The binder, a nanobody, covered an alanine-rich helical face of a DUF3168 domain-containing protein from Hyphomicrobiales, together with the neighbouring loops and a tyrosine on a nearby strand. All structures and binding changes described here were computed, and none was measured in the laboratory.

The target sequence was: MSARNVLQTAIHAVLSADATLTALIAEDGIVDRRLPTQRLPVIVYGAVDARNLTADIERTEEHKLTFEIWSDAPGRREIEQIVDRLSLLLGDVSLSLDGYVLINLQRSGVTVRRQARSGYFYAEVRFRAVTETA

The starting nanobody was: QVQLVESGGGLVQAGASLRLSCAASGSISESQFFILGWYRQAPGKQRELVAAILSPLGLKNYADSVKGRFTISRDRAKNMVYLQMNSLKPEDTAVYYCNFKLVRDLRIRRSWGQGTQVTVSS

Folding the sequences together gives this model.
């Protein structure tokens, strides 16, 4: 299993087990794609880019992870609470990755805006992870 | 597939304790990420996560409304999951469901028990 798949599995498990986060979002609201019937609020796994950090050290990968959050609340409070909880959970987590060591997992950016088309609030939360083969 | 059977529900007075049990049967690989937990659903309300154990990390998580009163535990040898519920309140009245989630990649395979009723009178 690749470093990306093991990392994604561990992250999905941590988020799905958190009672505070799951109370802020719709039931089963952590998904890999947003379907038209998906209830809001929702966290959607966005783009993931993985690359080797050096050609000489083939055991070390950088992962750029994107989380997309949608809220149909009339104000920003709901989506900002979800962003804050997500960031806290991933900022303090010690992950056990089968076959890999997580060197670093750090939030690299947050954007929150109102989508013109839907009128919903949308957040993009970006993380940078570095894994090393064990 | 993991199959789940709950027991231990009932009618109690406010302030009392109950212990819910969940028997899990089927294959569970302890090296895989999985979540064993309890949900509850009160009439007219959405189902909510009450307590969970995340394996293999061993992390326990609780809803704010039950912290300090409820304790989740697991007997791995017997494949049992327990919810010790102390200082019960009328707002704890709900059907309680045992839940198993197997986490792989960005997917979850879920198993649910049939539920056990807990009623707390004032």
């Amino acid at each position: 299993m690749s470093a990306r798949n093991v990392l994604q599995t561990a992250i999905h498990a941590v988020l799905s087990a958190d009672a505070t986060l799951t109370a802020l979002i719709a039931e089963d609201g952590i998904v890999d794609r947003r379907l038209p019937t998906q209830r809001l609020p929702v966290i959607v796994y966005g783009a993931v880019d993985a690359r080797n950090l050096t050609a000489d050290i083939e055991r070390t990968e950088e992962h750029k992870l994107t989380f997309e959050i949608w809220s149909d609340a009339p104000g920003r409070r709901e989506i900002e609470q979800i962003v804050d909880r997500l960031s806290l959970l991933l900022g303090d987590v010690s992950l056990s990755l089968d076959g890999y060591v997580l060197i670093n997992l750090q939030r690299s950016g947050v954007t929150v805006r109102r989508q013109a088309r839907s009128g919903y609030f949308y957040a993009e939360v970006r993380f940078r992870a570095v894994t090393e083969t064990a | 597939q993991v199959q789940l059977v709950e027991s231990g529900g009932g009618l109690v007075q406010a302030g009392a304790s109950l212990r819910l049990s969940c028997a899990a049967s089927g294959s569970i690989s302890e090296s895989q990420f999985f979540i064993l937990g309890w949900y509850r659903q009160a009439p007219g309300k959405q189902r909510e996560l009450v307590a969970a154990i995340l394996s293999p990390l061993g992390l326990k998580n609780y809803a704010d409304s039950v912290k300090g009163r409820f304790t989740i535990s697991r007997d791995r040898a017997k494949n049992m999951v327990y919810l010790q519920m102390n200082s019960l309140k009328p707002e704890d009245t709900a059907v309680y469901y045992c839940n198993f989630k197997l986490v792989r990649d960005l997917r979850i395979r879920r198993s649910w028990g049939q539920g056990t009723q807990v009623t707390v009178s004032s």

Residues were numbered sequentially along each chain, with no antibody scheme. Each mutant was made from, and compared with, the best design up to that point, termed the parent.

The first mutant combined L57N in CDR2 with L106F in CDR3. L57 had rested on target S96, and L106 on target Q8, D32 and Y45. In silico, the pair looked like an upgrade, and it became the parent. N57 only grazed the target, whereas F106 kept the leucine's partners and added a backbone hydrogen bond to target H12. An aromatic ring may have filled this site better, although neither substitution was tested alone.

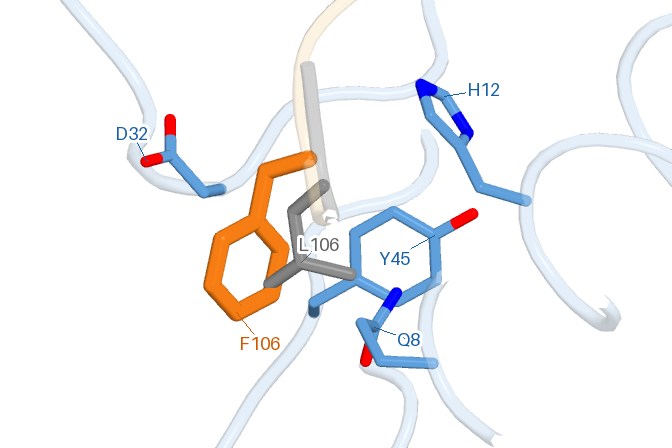
L106F beside target Q8, H12, D32 and Y45, with the old side chain gray, the new one orange and target residues blue. Only one of the repeated predictions is pictured each time, with dashes for its possible hydrogen bonds; the description keeps to bonds found in a majority of the models.

P56I replaced a CDR2 proline that had only brushed target S96. Predicted binding deteriorated sharply, and the substitution was discarded. No reliable complex emerged. So marginal a contact could hardly explain this, and the proline may instead have held the loop in shape.

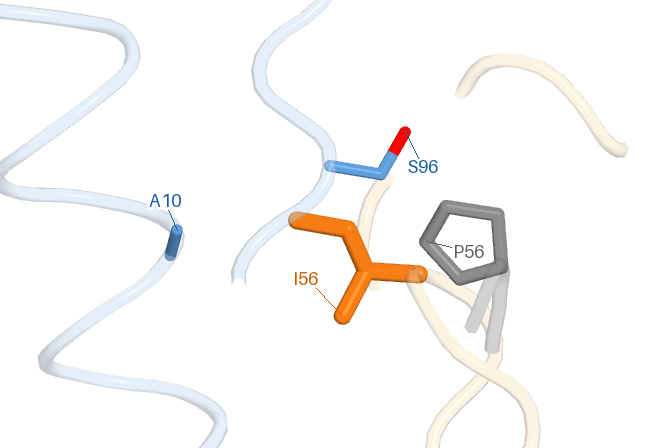
P56I with target A10 and S96.

The next mutant paired L54I in CDR2 with F106Y. L54 had lain against target A13 and V14, and F106 against Q8, D32 and Y45. In the modelled complex, this mutant bound less favorably than the parent, which was retained. I54 additionally reached target A17 and Y106 reproduced the phenylalanine's contacts, but binder F33 lost target A13. The contacts did not clearly explain the decline or assign it to either substitution.

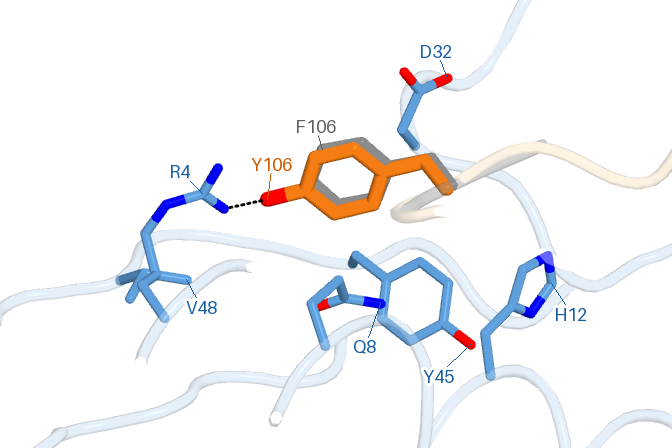
F106Y among target R4, Q8, H12, D32, Y45 and V48.

L54V shortened the same leucine, while R110P replaced a CDR3 arginine that had formed a salt bridge with target D28. Predicted recognition of the target was much poorer, and both were dropped. V54 touched only A13, and P110 made no lasting contact. Valine may have been too short to reach target V14, or proline may have distorted CDR3.

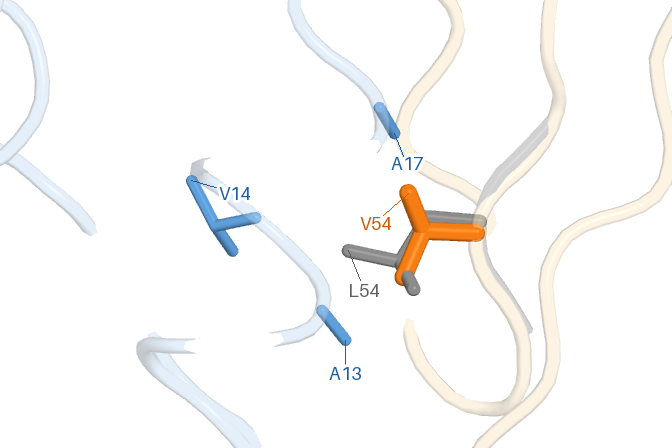
L54V with target A13, V14 and A17.

D105G removed the side chain of a CDR3 aspartate whose backbone had hydrogen-bonded to target T9. It was predicted to make a tighter binder and was carried forward. The backbone bond survived, and binder N61 in CDR2 gained hydrogen bonds to target D18 and the A19 backbone. Those bonds had also appeared in less successful mutants, so a likelier benefit was the removal of a charge with no evident partner.

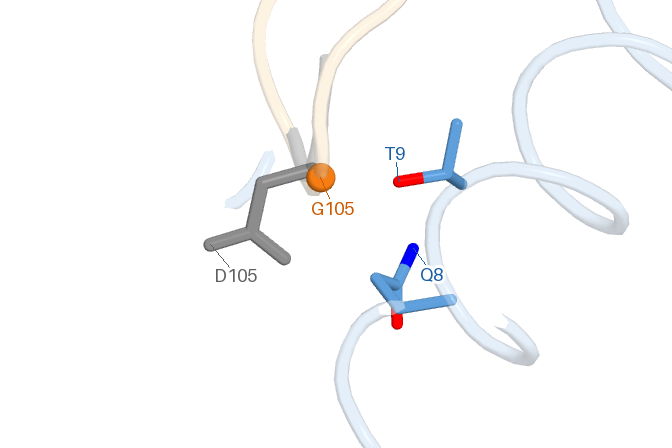
D105G beside target Q8 and T9.

F33R in CDR1 was combined with R104Y in CDR3. F33 had covered target T9, A10 and A13, while R104 had scarcely reached T9. The computed result was a large loss in affinity, and the parent stood. The mutant could not be placed with confidence. A charge on that largely nonpolar patch was the more plausible cause, though R104Y could not be excluded.

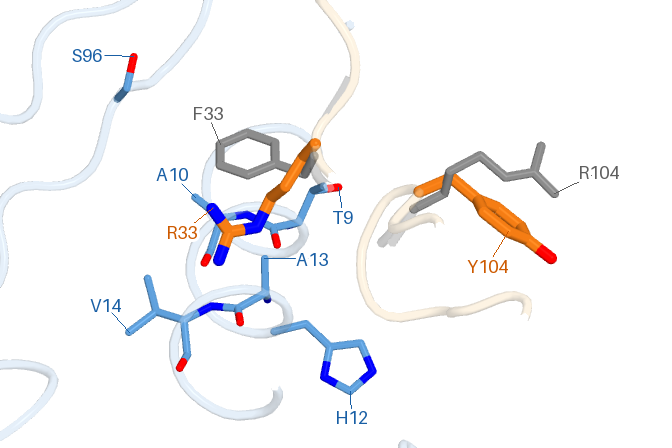
F33R and R104Y, laid onto the earlier design's pose, with target T9, A10, H12, A13, V14 and S96.

G105L and R110K altered the glycine bonded to target T9 and the arginine paired with target D28. Checked in silico, the mutant looked about level with the parent and was not adopted. K110 kept the salt bridge, and L105 lay against target N5 and Q8, but the backbone bonds from binder positions 105 and 106 disappeared. New packing may have offset the lost bonds.

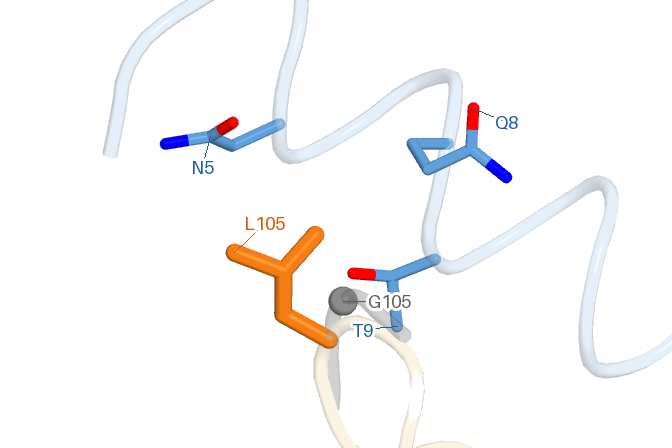
G105L with target N5, Q8 and T9.

F106T and R107G changed adjacent CDR3 residues, the ring seated on target Q8, D32 and Y45 and an arginine at the fringe of target H12. Binding was predicted to fall steeply, and neither was kept. No dependable binding mode was found. Threonine was probably too small to replace the ring, and glycine may also have loosened the loop.

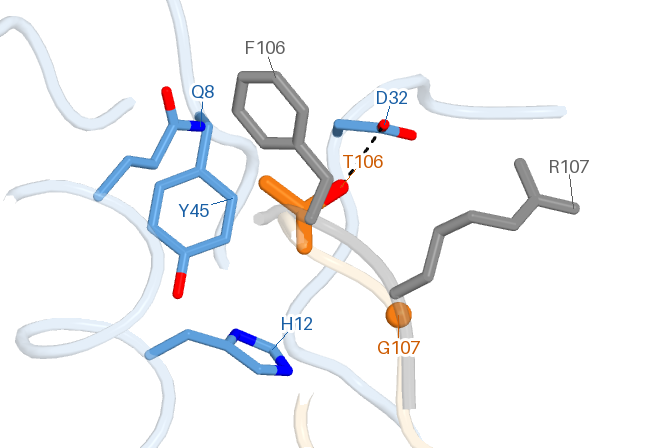
F106T and R107G with target Q8, H12, D32 and Y45.

G105V was then paired with F106K, changing both residues whose backbones had bonded to the target helix, at T9 and H12. The modelled mutant bound far less favorably than the parent and was set aside. V105 met target N5 and Q8, while K106 retained D32 and Y45 but lost Q8, and both hydrogen bonds were gone. Since leucine had been tolerated at 105, suspicion fell mainly on the lost ring, although valine's branching could have contributed.

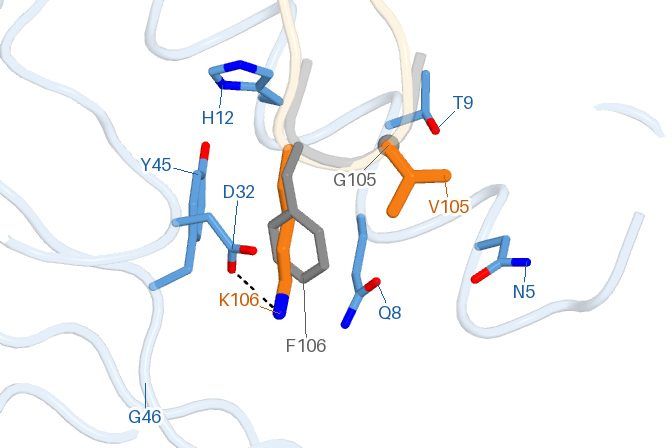
F106K and G105V with target N5, Q8, T9, H12, D32, Y45 and G46.

A52L enlarged a CDR2 alanine that had just reached target A17, and I108Y a CDR3 isoleucine that had rested on target H12. Recognition was predicted to be much weaker, leaving the parent in place. L52 packed against A17 and Y108 added a hydrogen bond to target D28, but binder I35 lost target A13 and N61 changed partners. The extra bulk at either site may have shifted the binder along the helix.

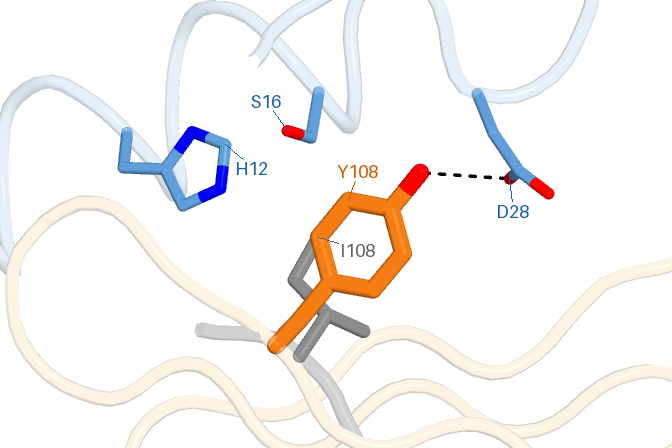
I108Y with target H12, S16 and D28.

R104H exchanged the CDR3 arginine at the edge of target T9. The binder was predicted to be neither tighter nor looser, and the arginine was kept. H104 touched target M1 instead, which suggested a peripheral position that contributed little.

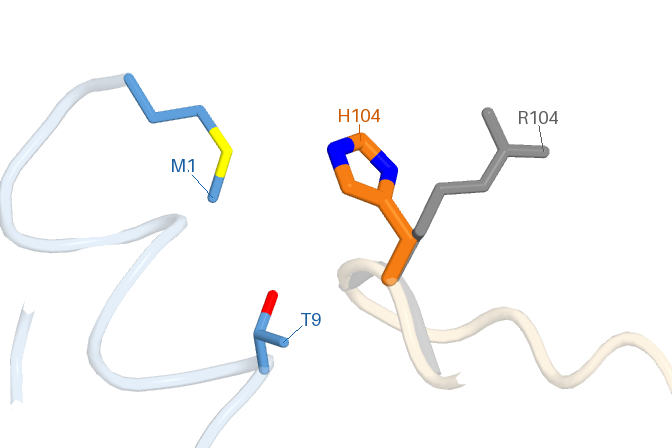
R104H with target M1 and T9.

R110E reversed the charge of the residue bridging to target D28. Computed affinity was essentially unchanged, and the parent was retained. E110 now sat near a like charge without evident penalty. The salt bridge was therefore probably dispensable, perhaps because water screened the charges there.

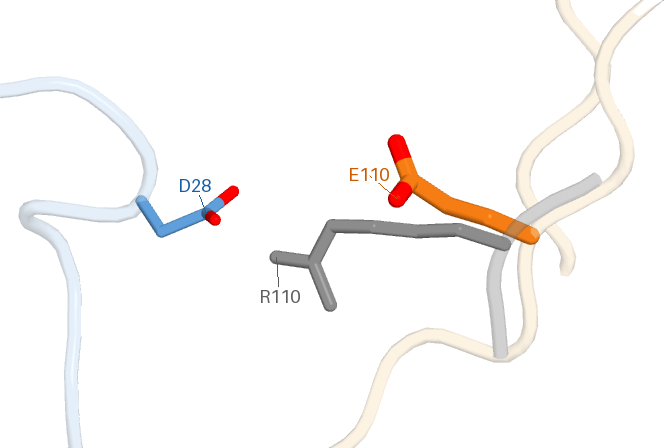
R110E beside target D28.

I35Y in CDR1 accompanied G105T. I35 had packed against target A13, S16 and A17, and G105 had bonded to T9. In silico, this looked like a severe downgrade, and it was rejected. No convincing complex was obtained. Tyrosine may have been too large to sit against the helix, though the threonine's share was unknown.

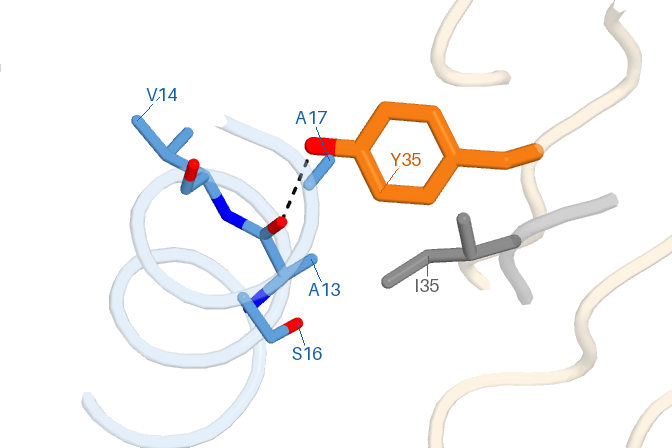
I35Y with target A13, V14, S16 and A17.

F33Y added a hydroxyl to the ring over target T9, A10 and A13, and A52V enlarged the alanine near target A17. Predicted binding improved, and this mutant became the parent. Y33 kept its packing and hydrogen-bonded to the backbone of target S96. V52 settled on A17, as did binder L54, and N61 traded its bonds to target D18 and A19 for one to the A17 backbone. Either modest enlargement, or both, could have tightened the fit.

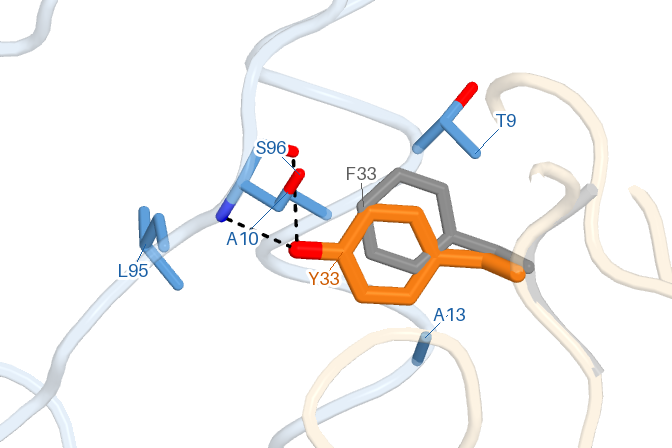
F33Y with target T9, A10, A13, L95 and S96.

N61L replaced the CDR2 asparagine that had packed on target A17 and bonded to its backbone. In the predicted complex, the mutant bound much less favorably than the parent and was abandoned. L61 touched target A13 instead, while binder Y33 lost A13 and L54 lost A17. A side chain unable to hydrogen-bond apparently let the binder slip out of register.

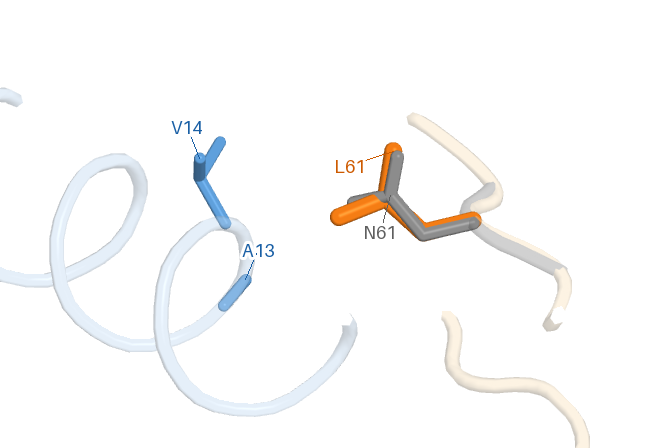
N61L with target A13 and V14, the old binder laid onto the new pose.

I35P altered the CDR1 isoleucine lying on target A13, S16 and A17. Modelled recognition was far poorer, so the isoleucine remained. The mutant had no trustworthy placement. Proline probably removed packing surface and may also have disturbed the local backbone.

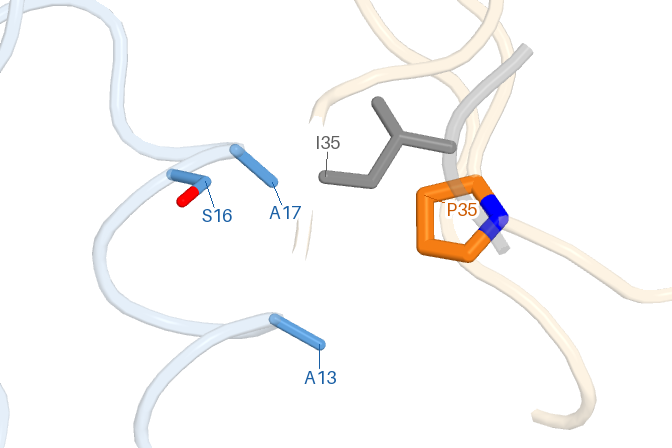
I35P, laid onto the earlier design's pose, with target A13, S16 and A17.

Y33L and I35Q changed both CDR1 residues that had covered the target helix between T9 and A17, the tyrosine also bonding to S96. The pair was predicted to make a much looser binder and was not kept. The complex could not be modelled confidently. Losing the ring and placing a polar amide against alanines were both plausible causes.

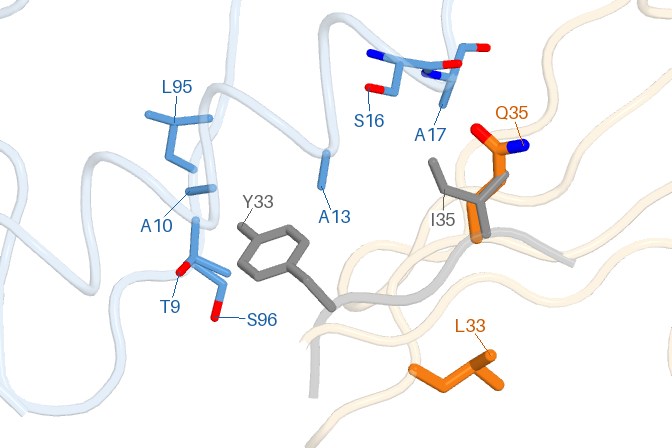
Y33L and I35Q, laid onto the earlier design's pose, with target T9, A10, A13, S16, A17, L95 and S96.

The best design overall carried F33Y, A52V, L57N, D105G and L106F. It had a confidently modelled interface and was predicted to bind far better than the starting nanobody.

Its sequence was: QVQLVESGGGLVQAGASLRLSCAASGSISESQYFILGWYRQAPGKQRELVAVILSPNGLKNYADSVKGRFTISRDRAKNMVYLQMNSLKPEDTAVYYCNFKLVRGFRIRRSWGQGTQVTVSS

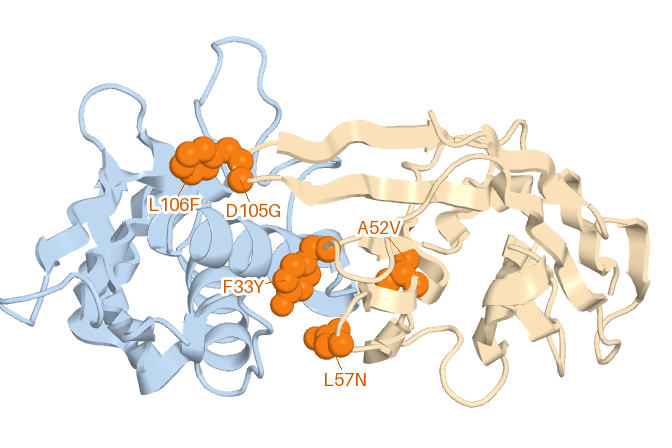
The final complex, with the target pale blue, the binder pale orange and side chains that differ from the start as orange spheres.

Taken together, the predictions favored close, mostly nonpolar coverage of the target helix from T9 to A17. On the binder, this meant an aromatic ring at 33, with tyrosine able to reach the target's S96 backbone, and moderate aliphatic side chains at I35, V52 and L54. They also favored a hydrogen-bonding asparagine at 61, proline at 56, and phenylalanine at 106 against target Q8, D32 and Y45, preceded by glycine in place of aspartate. Binder positions 104 and 110 appeared permissive, even to charge reversal at 110. The clearest changes to avoid were proline at 35, isoleucine at 56 and leucine at 61. On the weaker evidence of paired substitutions, the predictions also disfavored losing either ring, making 35 polar or bulky, placing β-branched residues at 54, and combining larger side chains at 52 and 108.